# Minibinder design against gliding motility lipoprotein GldH

Target, GldH from Flavobacteriaceae: MITNNKRNLFKFVALSTVMAFTACTTTDFFNEYKSLPDGWKKSEPTVFDFESLDTITKHDAYINIRTKSDYPYSNLFLIVKMFPPEGVATVDTLQYQMANADGTMLGTGFTDVKEHKLIWRKKVVFKKQGVYKIEVEHAMRKVNEVKGDAVLNGITEIGLQVQ

Starting binder, 75 residues: EEEEEFSFRFPYNGVEFEYKYGEDEELDFEELYEAFKKKMKFDDDEEEEERMRRRFRMLVEIGEEEKDFFEEEEQ

Folding the sequences together gives this model.
């Protein structure tokens, strides 16, 4: 049996380090990315899970998108579903501008890869304790892709960032 | 207050249009677009306004289709 004293000491040191880090930088409640090496199929939503034990704090939540130069659209439609640990799921349908009128990609970065920080919700409270599931899918469409999996190219990563 | 199950969100030029609605609500595109247009202020650019109207219409269509699909799966 592993002794709890060593584990508790290590956890205390790690907690102190995290607290010092938090005092000096912005703190994310959750920040994870998923890679899309073979394009983004409409039938395969990107899924994020997190646990929330705090039912009071207001969070700002973002969908972070990394694009390559071959992203073919000037906008992006997303569907974001939130499944709380209990109660009714919510469905947000979102439209974002991705490029300027002249076709140059928005976002930040020195290379052809641009990062887009797209607001999903401001001041959201996770009112129930437990695990939340967030599903993010694209809603870009062509007529011929209505019959099968719609694959969107030019997005390399999808992130959920909750501050 | 109970949180609505569905929403549209459309950020544009530093402002954001947001509309929340429940499963029982029938949507009126023309009323929604007038609210959207008042919020966005297109600065006499007819081509830009036409493009944003088309995007807004698509957003509403996507949301309605997703609502219908979501309700069928929950049945």
């Amino acid at each position: 049996m592993i002794t709890n004293n060593k584990r508790n000491l290590f956890k205390f040191v790690a907690l102190s380090t995290v607290m010092a880090f938090t005092a000096c930088t912005t703190t994310d409640f959750f920040n994870e990315y998923k890679s899309l090496p073979d394009g983004w199929k409409k039938s395969e939503p990107t899924v994020f899970d997190f646990e929330s034990l705090d039912t009071i704090t207001k969070h700002d939540a973002y969908i972070n998108i990394r694009t390559k130069s071959d992203y073919p659209y000037s906008n992006l439609f997303l569907i974001v579903k939130m499944f709380p640990p209990e109660g009714v799921a919510t469905v947000d349908t979102l439209q974002y501008q991705m490029a300027n009128a002249d076709g140059t990609m928005l976002g930040t970065g020195f290379t052809d890869v641009k990062e887009h920080k797209l607001i999903w919700r401001k001041k959201v409270v996770f009112k129930k304790q437990g695990v939340y599931k967030i599903e993010v899918e694209h809603a870009m469409r062509k007529v011929n892709e209505v019959k099968g999996d719609a694959v969107l190219n030019g997005i390399t990563e999808i992130g959920l960032q909750v501050q | 207050e109970e949180e609505e199950e569905f929403s549209f969100r459309f950020p544009y030029n530093g402002v954001e249009f947001e509309y929340k609605y429940g499963e029982d609500e029938e949507l009126d595109f023309e009323e929604l677009y007038e609210a959207f247009k008042k919020k966005m202020k297109f600065d006499d650019d007819e081509e830009e306004e036409e493009r944003m109207r088309r995007r807004f219409r698509m957003l509403v269509e996507i949301g309605e289709e997703e609502k219908d699909f979501f309700e069928e799966e929950e049945q």

All structures and binding effects described here are inferred by computation, not observed in experiments.

## The first strand and the second helix

The first variant changes binder serine 7 to glycine and tyrosine 12 to arginine. Judged against the template (the best design so far, here the starting one), its predicted hold is far looser, and it finds no reliable placement on the target. In the template, Ser7 pairs its backbone with target Val91 and Thr93 and hydrogen-bonds to Asp92, while Tyr12 only grazes target Gln97. Glycine's flexibility may unsettle the strand, but either swap could be responsible.

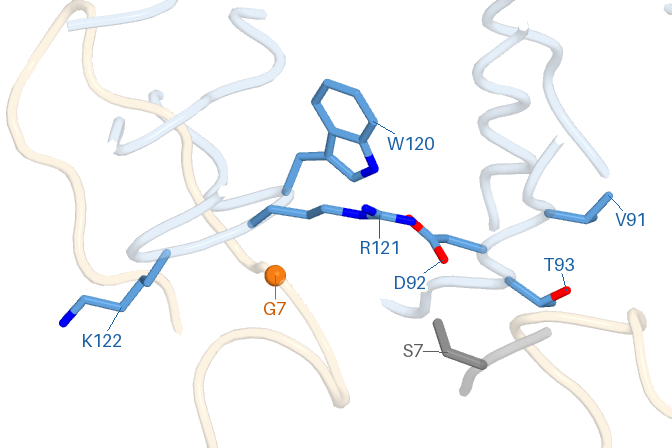
Serine 7 to glycine, laid onto the template's pose near target Val91, Asp92 and Thr93, with the old side chain gray, the new one orange and target residues blue. Throughout, dashed lines are the polar contacts of just the one model drawn; the text goes by what most predictions agree on, which may be fewer bonds.

With binder glutamate 47 changed to alanine, binding holds steady, per the model. Neither side chain makes lasting contact with the target from this spot on the second helix, and both suit a helix. The template stays as it is.

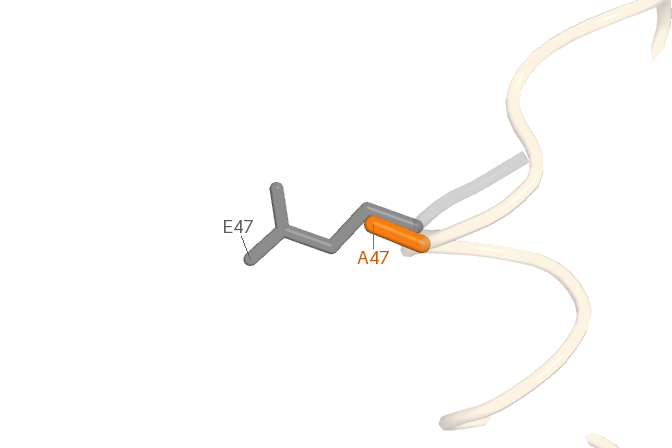
Glutamate 47 to alanine, with no target residue close enough to be drawn.

Changing binder phenylalanine 10 to glutamate and leucine 59 to valine seems to hurt predicted binding badly, leaving no dependable model of the complex. In the template, Phe10 rests against target Gln95, and Leu59 reaches from the helix to target Phe77, Thr93, Leu94 and Gln95. A charge in place of the ring, or a shorter residue less suited to a helix, could each spoil this packing.

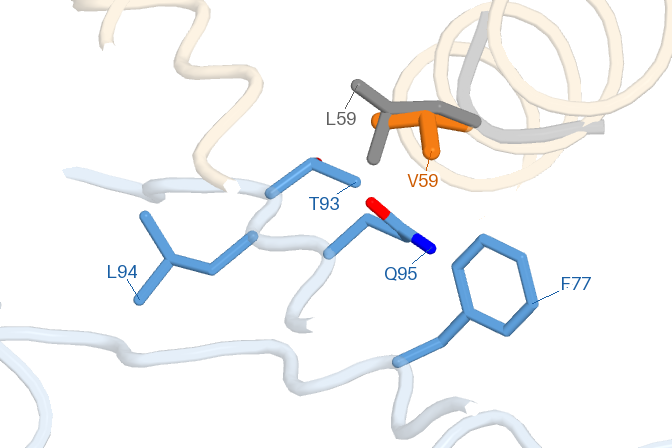
Leucine 59 to valine, beside target Phe77, Thr93, Leu94 and Gln95.

With phenylalanine 6 swapped to leucine, the binder is predicted to bind about as before. Both hydrophobic side chains lie against target Val91. Elsewhere, binder Phe69 picks up target Lys81 and Phe83, Glu66 shifts its packing from Lys81 to Val91, and Leu59 lets go of Gln95. These gains and losses may cancel, and the template keeps Phe6.

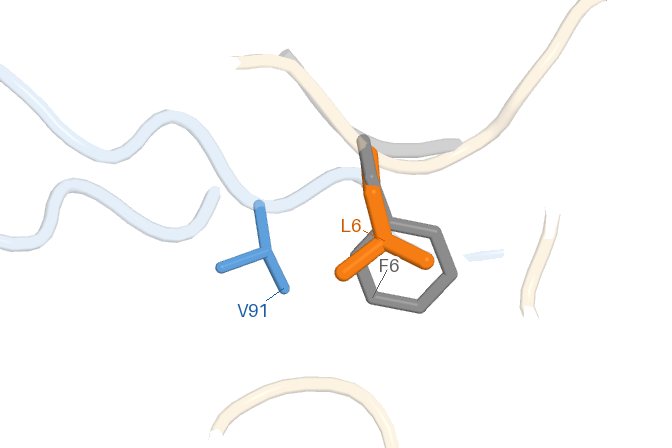
Phenylalanine 6 to leucine, beside target Val91.

## The paired strands and their flanks

Relative to the template, binder arginine 9 to tyrosine with phenylalanine 70 to tryptophan is predicted to favor complex formation. Tyr9 keeps the backbone pairing with target Thr93 and Gln95 and the contact with Leu94. It gives up arginine's packing and hydrogen bond with target Trp120 and lies against Tyr96 and Ile119 instead. On the helix, Phe70 reaches only target Val91, whereas Trp70 also covers Lys81, Phe83 and Ala89.

Binder Phe8 also gains contact with target Thr93, and binder Glu16 forms a salt bridge with target Lys122. Broader hydrophobic coverage is a plausible reason for the gain, though this variant cannot divide the credit. Both swaps enter the template.

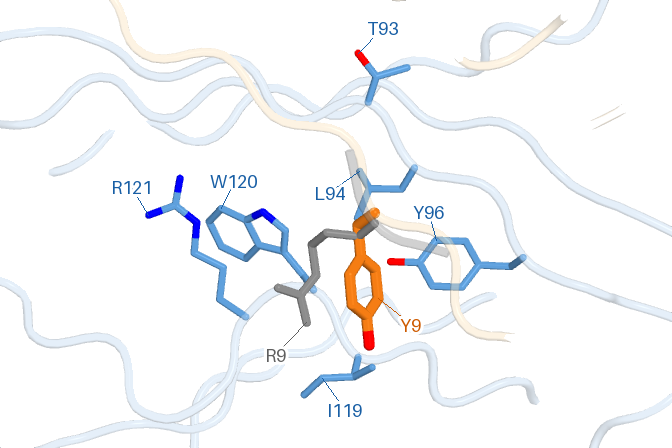
Arginine 9 to tyrosine, near target Leu94, Tyr96, Ile119 and Trp120.

The next variant changes binder phenylalanine 10 to isoleucine and glutamate 16 to lysine. Its computed hold is far looser than the template's, with no trustworthy bound arrangement. Lysine would turn the second strand's salt bridge with target Lys122 into a meeting of like charges, while isoleucine removes the ring beside target Gln95. Either could do the damage.

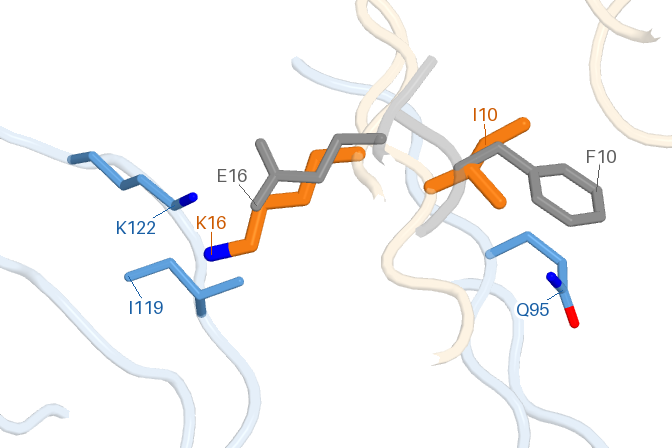
Glutamate 16 to lysine and phenylalanine 10 to isoleucine, laid onto the template's pose near target Gln95, Ile119 and Lys122.

With binder tyrosine 9 changed to lysine and glutamate 16 to aspartate, modelled binding stays about level. Asp16 preserves the salt bridge with target Lys122. Lys9 keeps the backbone pairing and loses target Tyr96 and Ile119, but forms a salt bridge with Asp92 and a hydrogen bond to the Trp120 backbone. These polar contacts may offset both the lost packing and the nearby positive charge of target Arg121. Neither swap is kept.

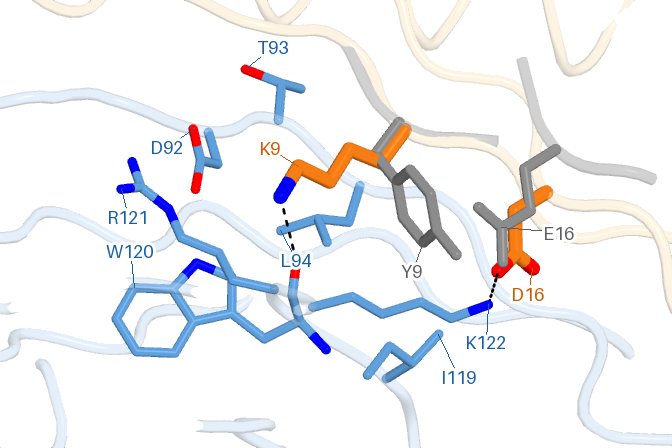
Tyrosine 9 to lysine and glutamate 16 to aspartate, near target Asp92, Leu94, Arg121 and Lys122.

Changing binder serine 7 to methionine and phenylalanine 10 to serine appears very harmful to predicted binding, and the model cannot place the binder with confidence. Methionine cannot reproduce serine's hydrogen bond to target Asp92, and Ser10 offers little surface to target Gln95. Another Phe10 replacement in a failing variant casts suspicion on that position, without isolating it.

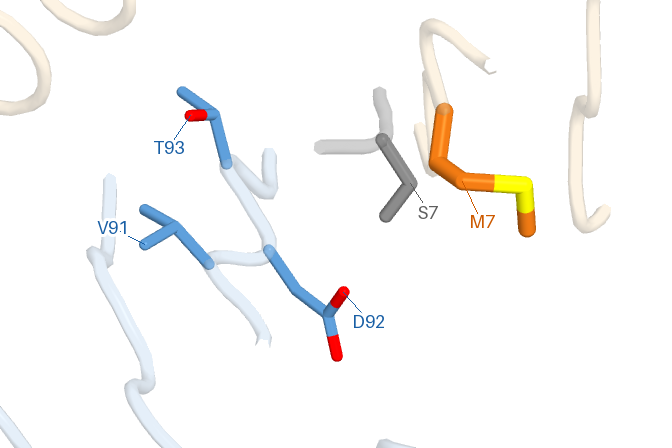
Serine 7 to methionine, laid onto the template's pose near target Val91, Asp92 and Thr93.

## The helix face and the strand beside it

Once glutamate 2 becomes valine and glutamate 66 becomes tryptophan, the binder is expected to bind more loosely. Position 2, in a loop, goes from brushing target Val88 to no lasting contact. Trp66 still lies against target Ile79 and Lys81 but cannot form glutamate's salt bridge with Lys81. That bridge may be worth more than relief from the like charge of target Glu137, although the loop swap could contribute. The template is unchanged.

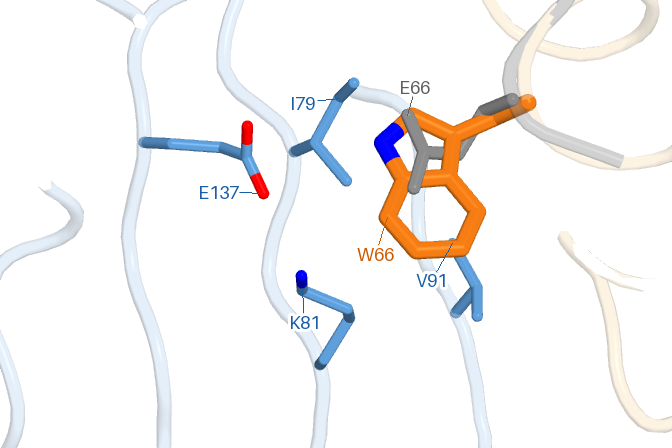
Glutamate 66 to tryptophan, near target Ile79, Lys81, Val91 and Glu137.

Relative to the template, binder phenylalanine 10 to tryptophan with glutamate 66 to aspartate is predicted to strongly disfavor complex formation. No credible bound structure emerges, although both swaps are conservative. The larger ring may not fit beside target Gln95, and the shorter acid may reach target Lys81 and Ile79 poorly.

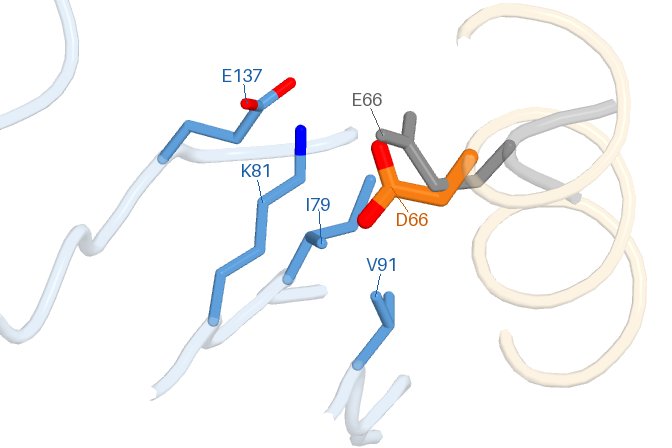
Glutamate 66 to aspartate, laid onto the template's pose near target Ile79, Lys81 and Glu137.

The binder's serine 7 to threonine variant has a predicted hold neither firmer nor looser than the template's. Backbone pairing with target Val91 and Thr93 persists, while the hydrogen bond to Asp92 gives way to simple packing. That side-chain bond therefore looks dispensable when a small, strand-friendly residue preserves the pairing. Ser7 stays.

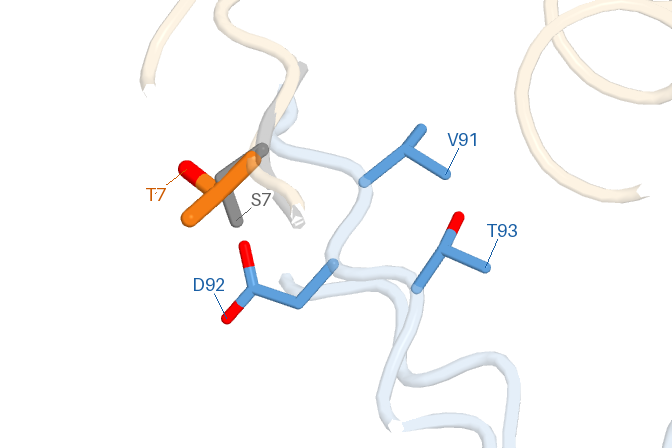
Serine 7 to threonine, beside target Val91, Asp92 and Thr93.

With binder glutamate 48 changed to glutamine and leucine 59 to phenylalanine, binding drops, per the model. Position 48 has no stable target contact in either form. Phe59 meets the same target residues as leucine (Phe77, Thr93, Leu94 and Gln95), but binder Ile62 loses Thr93. The bulkier ring may push its helix neighbor away, though the swaps are not tested separately. Both are discarded.

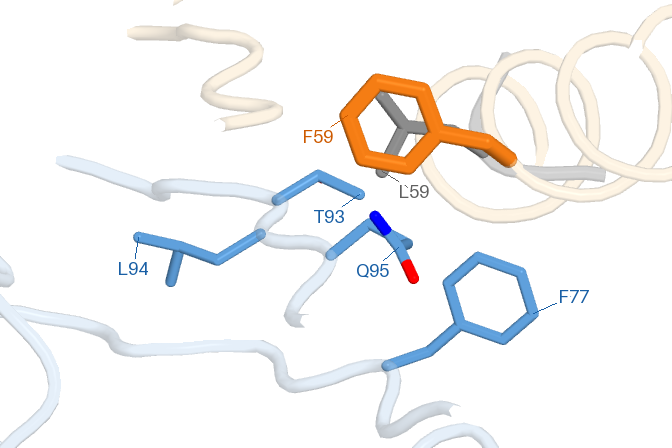
Leucine 59 to phenylalanine, beside target Phe77, Thr93, Leu94 and Gln95.

Binder phenylalanine 6 to leucine, now on the template carrying Tyr9 and Trp70, seems to hurt predicted binding. Leu6 still touches target Val91, and the contacts do not explain the drop. A swap that is neutral in one background can evidently cost something in another, and Phe6 remains.

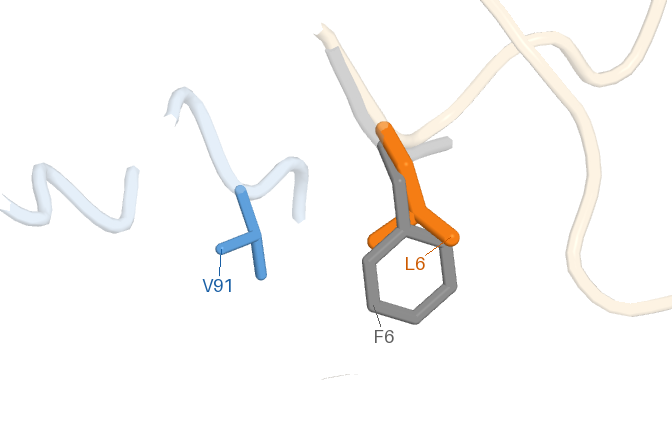
Phenylalanine 6 to leucine, next to target Val91.

## The first strand and the loop after it

With proline 11 swapped to glutamine, the binder is predicted to bind more tightly. Pro11 leans on target Tyr96 but has no backbone NH to donate a hydrogen bond. Gln11 pairs its backbone with target Gln95 and Gln97 and makes further hydrogen bonds to both, and binder Asn13 now bonds to Gln97 through its backbone and side chain.

Binder Trp70 trades target Phe83 and its packing against Ala89 for Val88, and Phe8 slips off target Thr93. The gain probably comes from extending the strand pairing once proline is gone. This variant becomes the template.

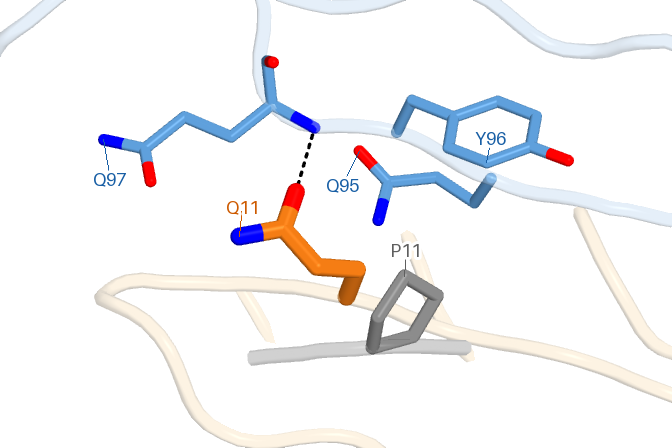
Proline 11 to glutamine, beside target Gln95, Tyr96 and Gln97.

Relative to this template, returning binder tyrosine 9 to arginine seems to disfavor the modelled complex. Arg9 keeps the backbone pairing and regains its hydrogen bond to the target's Trp120 backbone, but loses Tyr96 and Ile119. Binder Trp70 also loses target Val88 and a hydrogen bond to the Ala89 backbone. New contacts, including a salt bridge from binder Glu61 to target Arg141, apparently do not compensate. This single swap supports tyrosine's own value here, and Tyr9 stays.

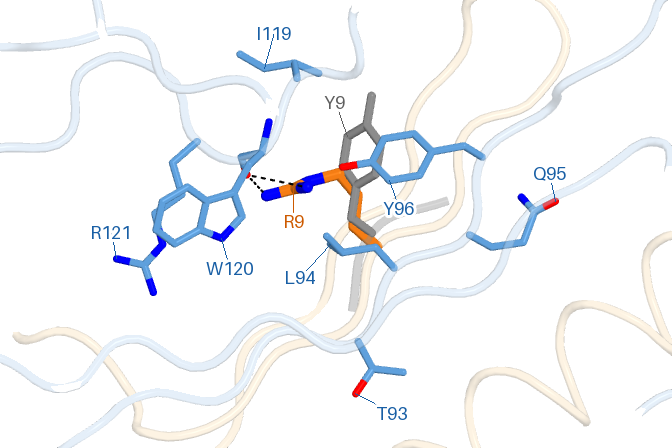
Tyrosine 9 to arginine, near target Leu94, Tyr96, Ile119 and Trp120.

Judged against the template, the binder's asparagine 13 to lysine variant has a looser computed hold. This loop position keeps its backbone hydrogen bond to target Gln97 but loses the side-chain one, suggesting that a short amide suits the spot. Binder Trp70 also gives up target Val88 and Ala89 for Phe83, so the cost may not be wholly local. Asn13 is retained.

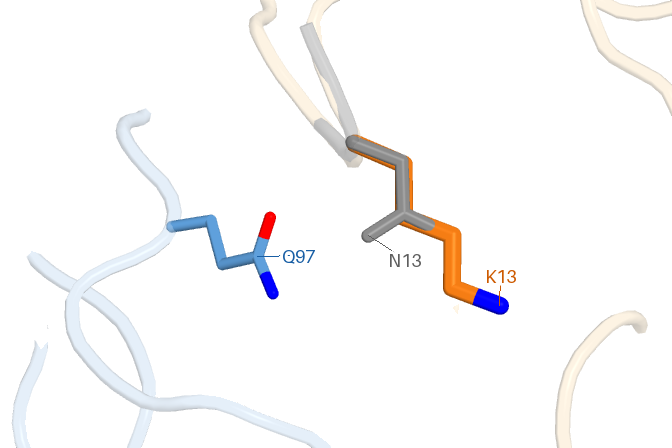
Asparagine 13 to lysine, beside target Gln97.

With binder tyrosine 12 changed to leucine, modelled binding falls sharply. Leucine still rests on target Gln97, yet binder Gln11 loses a hydrogen bond to target Gln95, Asn13 loses its side-chain bond to Gln97, and Trp70 leaves target Val88. The aromatic ring may hold this end of the strand in shape, which would also fit the failure of the earlier variant containing Arg12. The template keeps Tyr12.

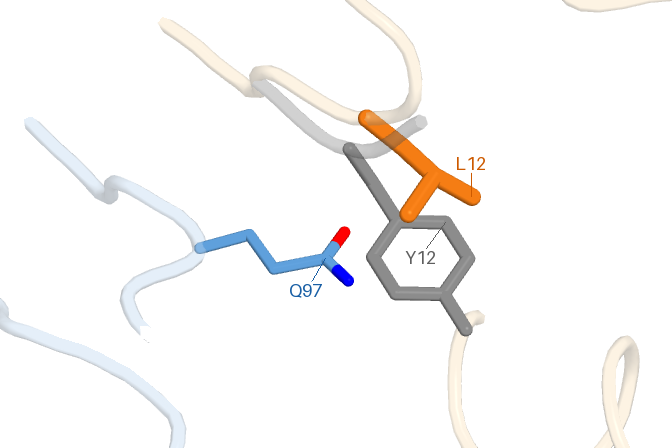
Tyrosine 12 to leucine, beside target Gln97.

Changing binder phenylalanine 8 to tyrosine and tyrosine 9 to lysine seems to weaken predicted binding. Tyr8 settles against target Thr93, which Phe8 only skims. Lys9 loses target Tyr96 and Ile119 and sits near Arg121, this time without the Asp92 salt bridge seen in the neutral Lys9 variant. Binder Asn13 also loses its side-chain bond to target Gln97, and Trp70 shifts. The missing bridge may explain the different outcome, but the companion swap and the template differ too. Neither swap is kept.

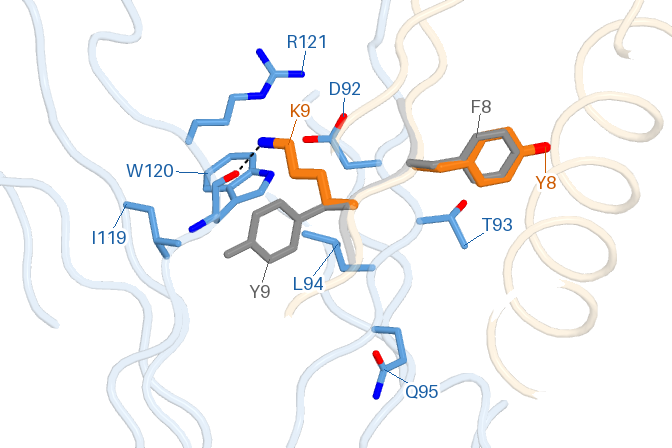
Tyrosine 9 to lysine and phenylalanine 8 to tyrosine, near target Thr93, Leu94, Ile119 and Arg121.

## The whole interface

The best design carries arginine 9 to tyrosine, proline 11 to glutamine and phenylalanine 70 to tryptophan. It is predicted to bind better than the starting design, with a confidently modelled interface.

Its sequence: EEEEEFSFYFQYNGVEFEYKYGEDEELDFEELYEAFKKKMKFDDDEEEEERMRRRFRMLVEIGEEEKDFWEEEEQ

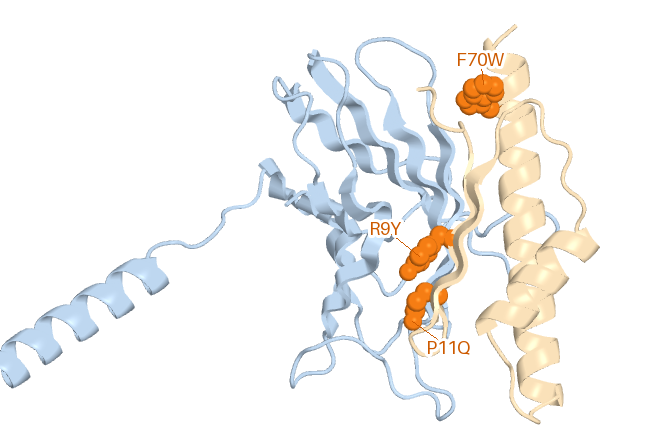
The whole final complex, with the target pale blue, the binder pale orange and the side chains that differ from the start as orange spheres.

The predictions favor a binder strand that pairs, uninterrupted by proline, with target Val91, Thr93, Gln95 and Gln97. Along it, they favor phenylalanine at binder position 6, serine or threonine at 7, tyrosine at 9 against target Leu94, Tyr96 and Ile119, and glutamine at 11. Tyr12 and Asn13 secure the end beside target Gln97. Phe10 is safest left alone, since every variant replacing it fares far worse, though each carries a second swap.

On the helix, the modelled interface rests on binder Met58, Leu59 and Ile62 covering the hydrophobic patch around target Phe77, with Trp70 over target Val88 and Val91. Variants with a smaller or larger residue at 59 do worse, again with companion swaps. Acidic binder residues complement the target's positive rim: Glu3 meets Arg121 and Lys127, Glu16 meets Lys122, Glu65 meets Arg141, and Glu66 meets Lys81. The predictions argue against reversing or removing the charges at 16 and 66, placing a basic residue at 9 without an acidic partner, or giving up the aromatic ring at 12.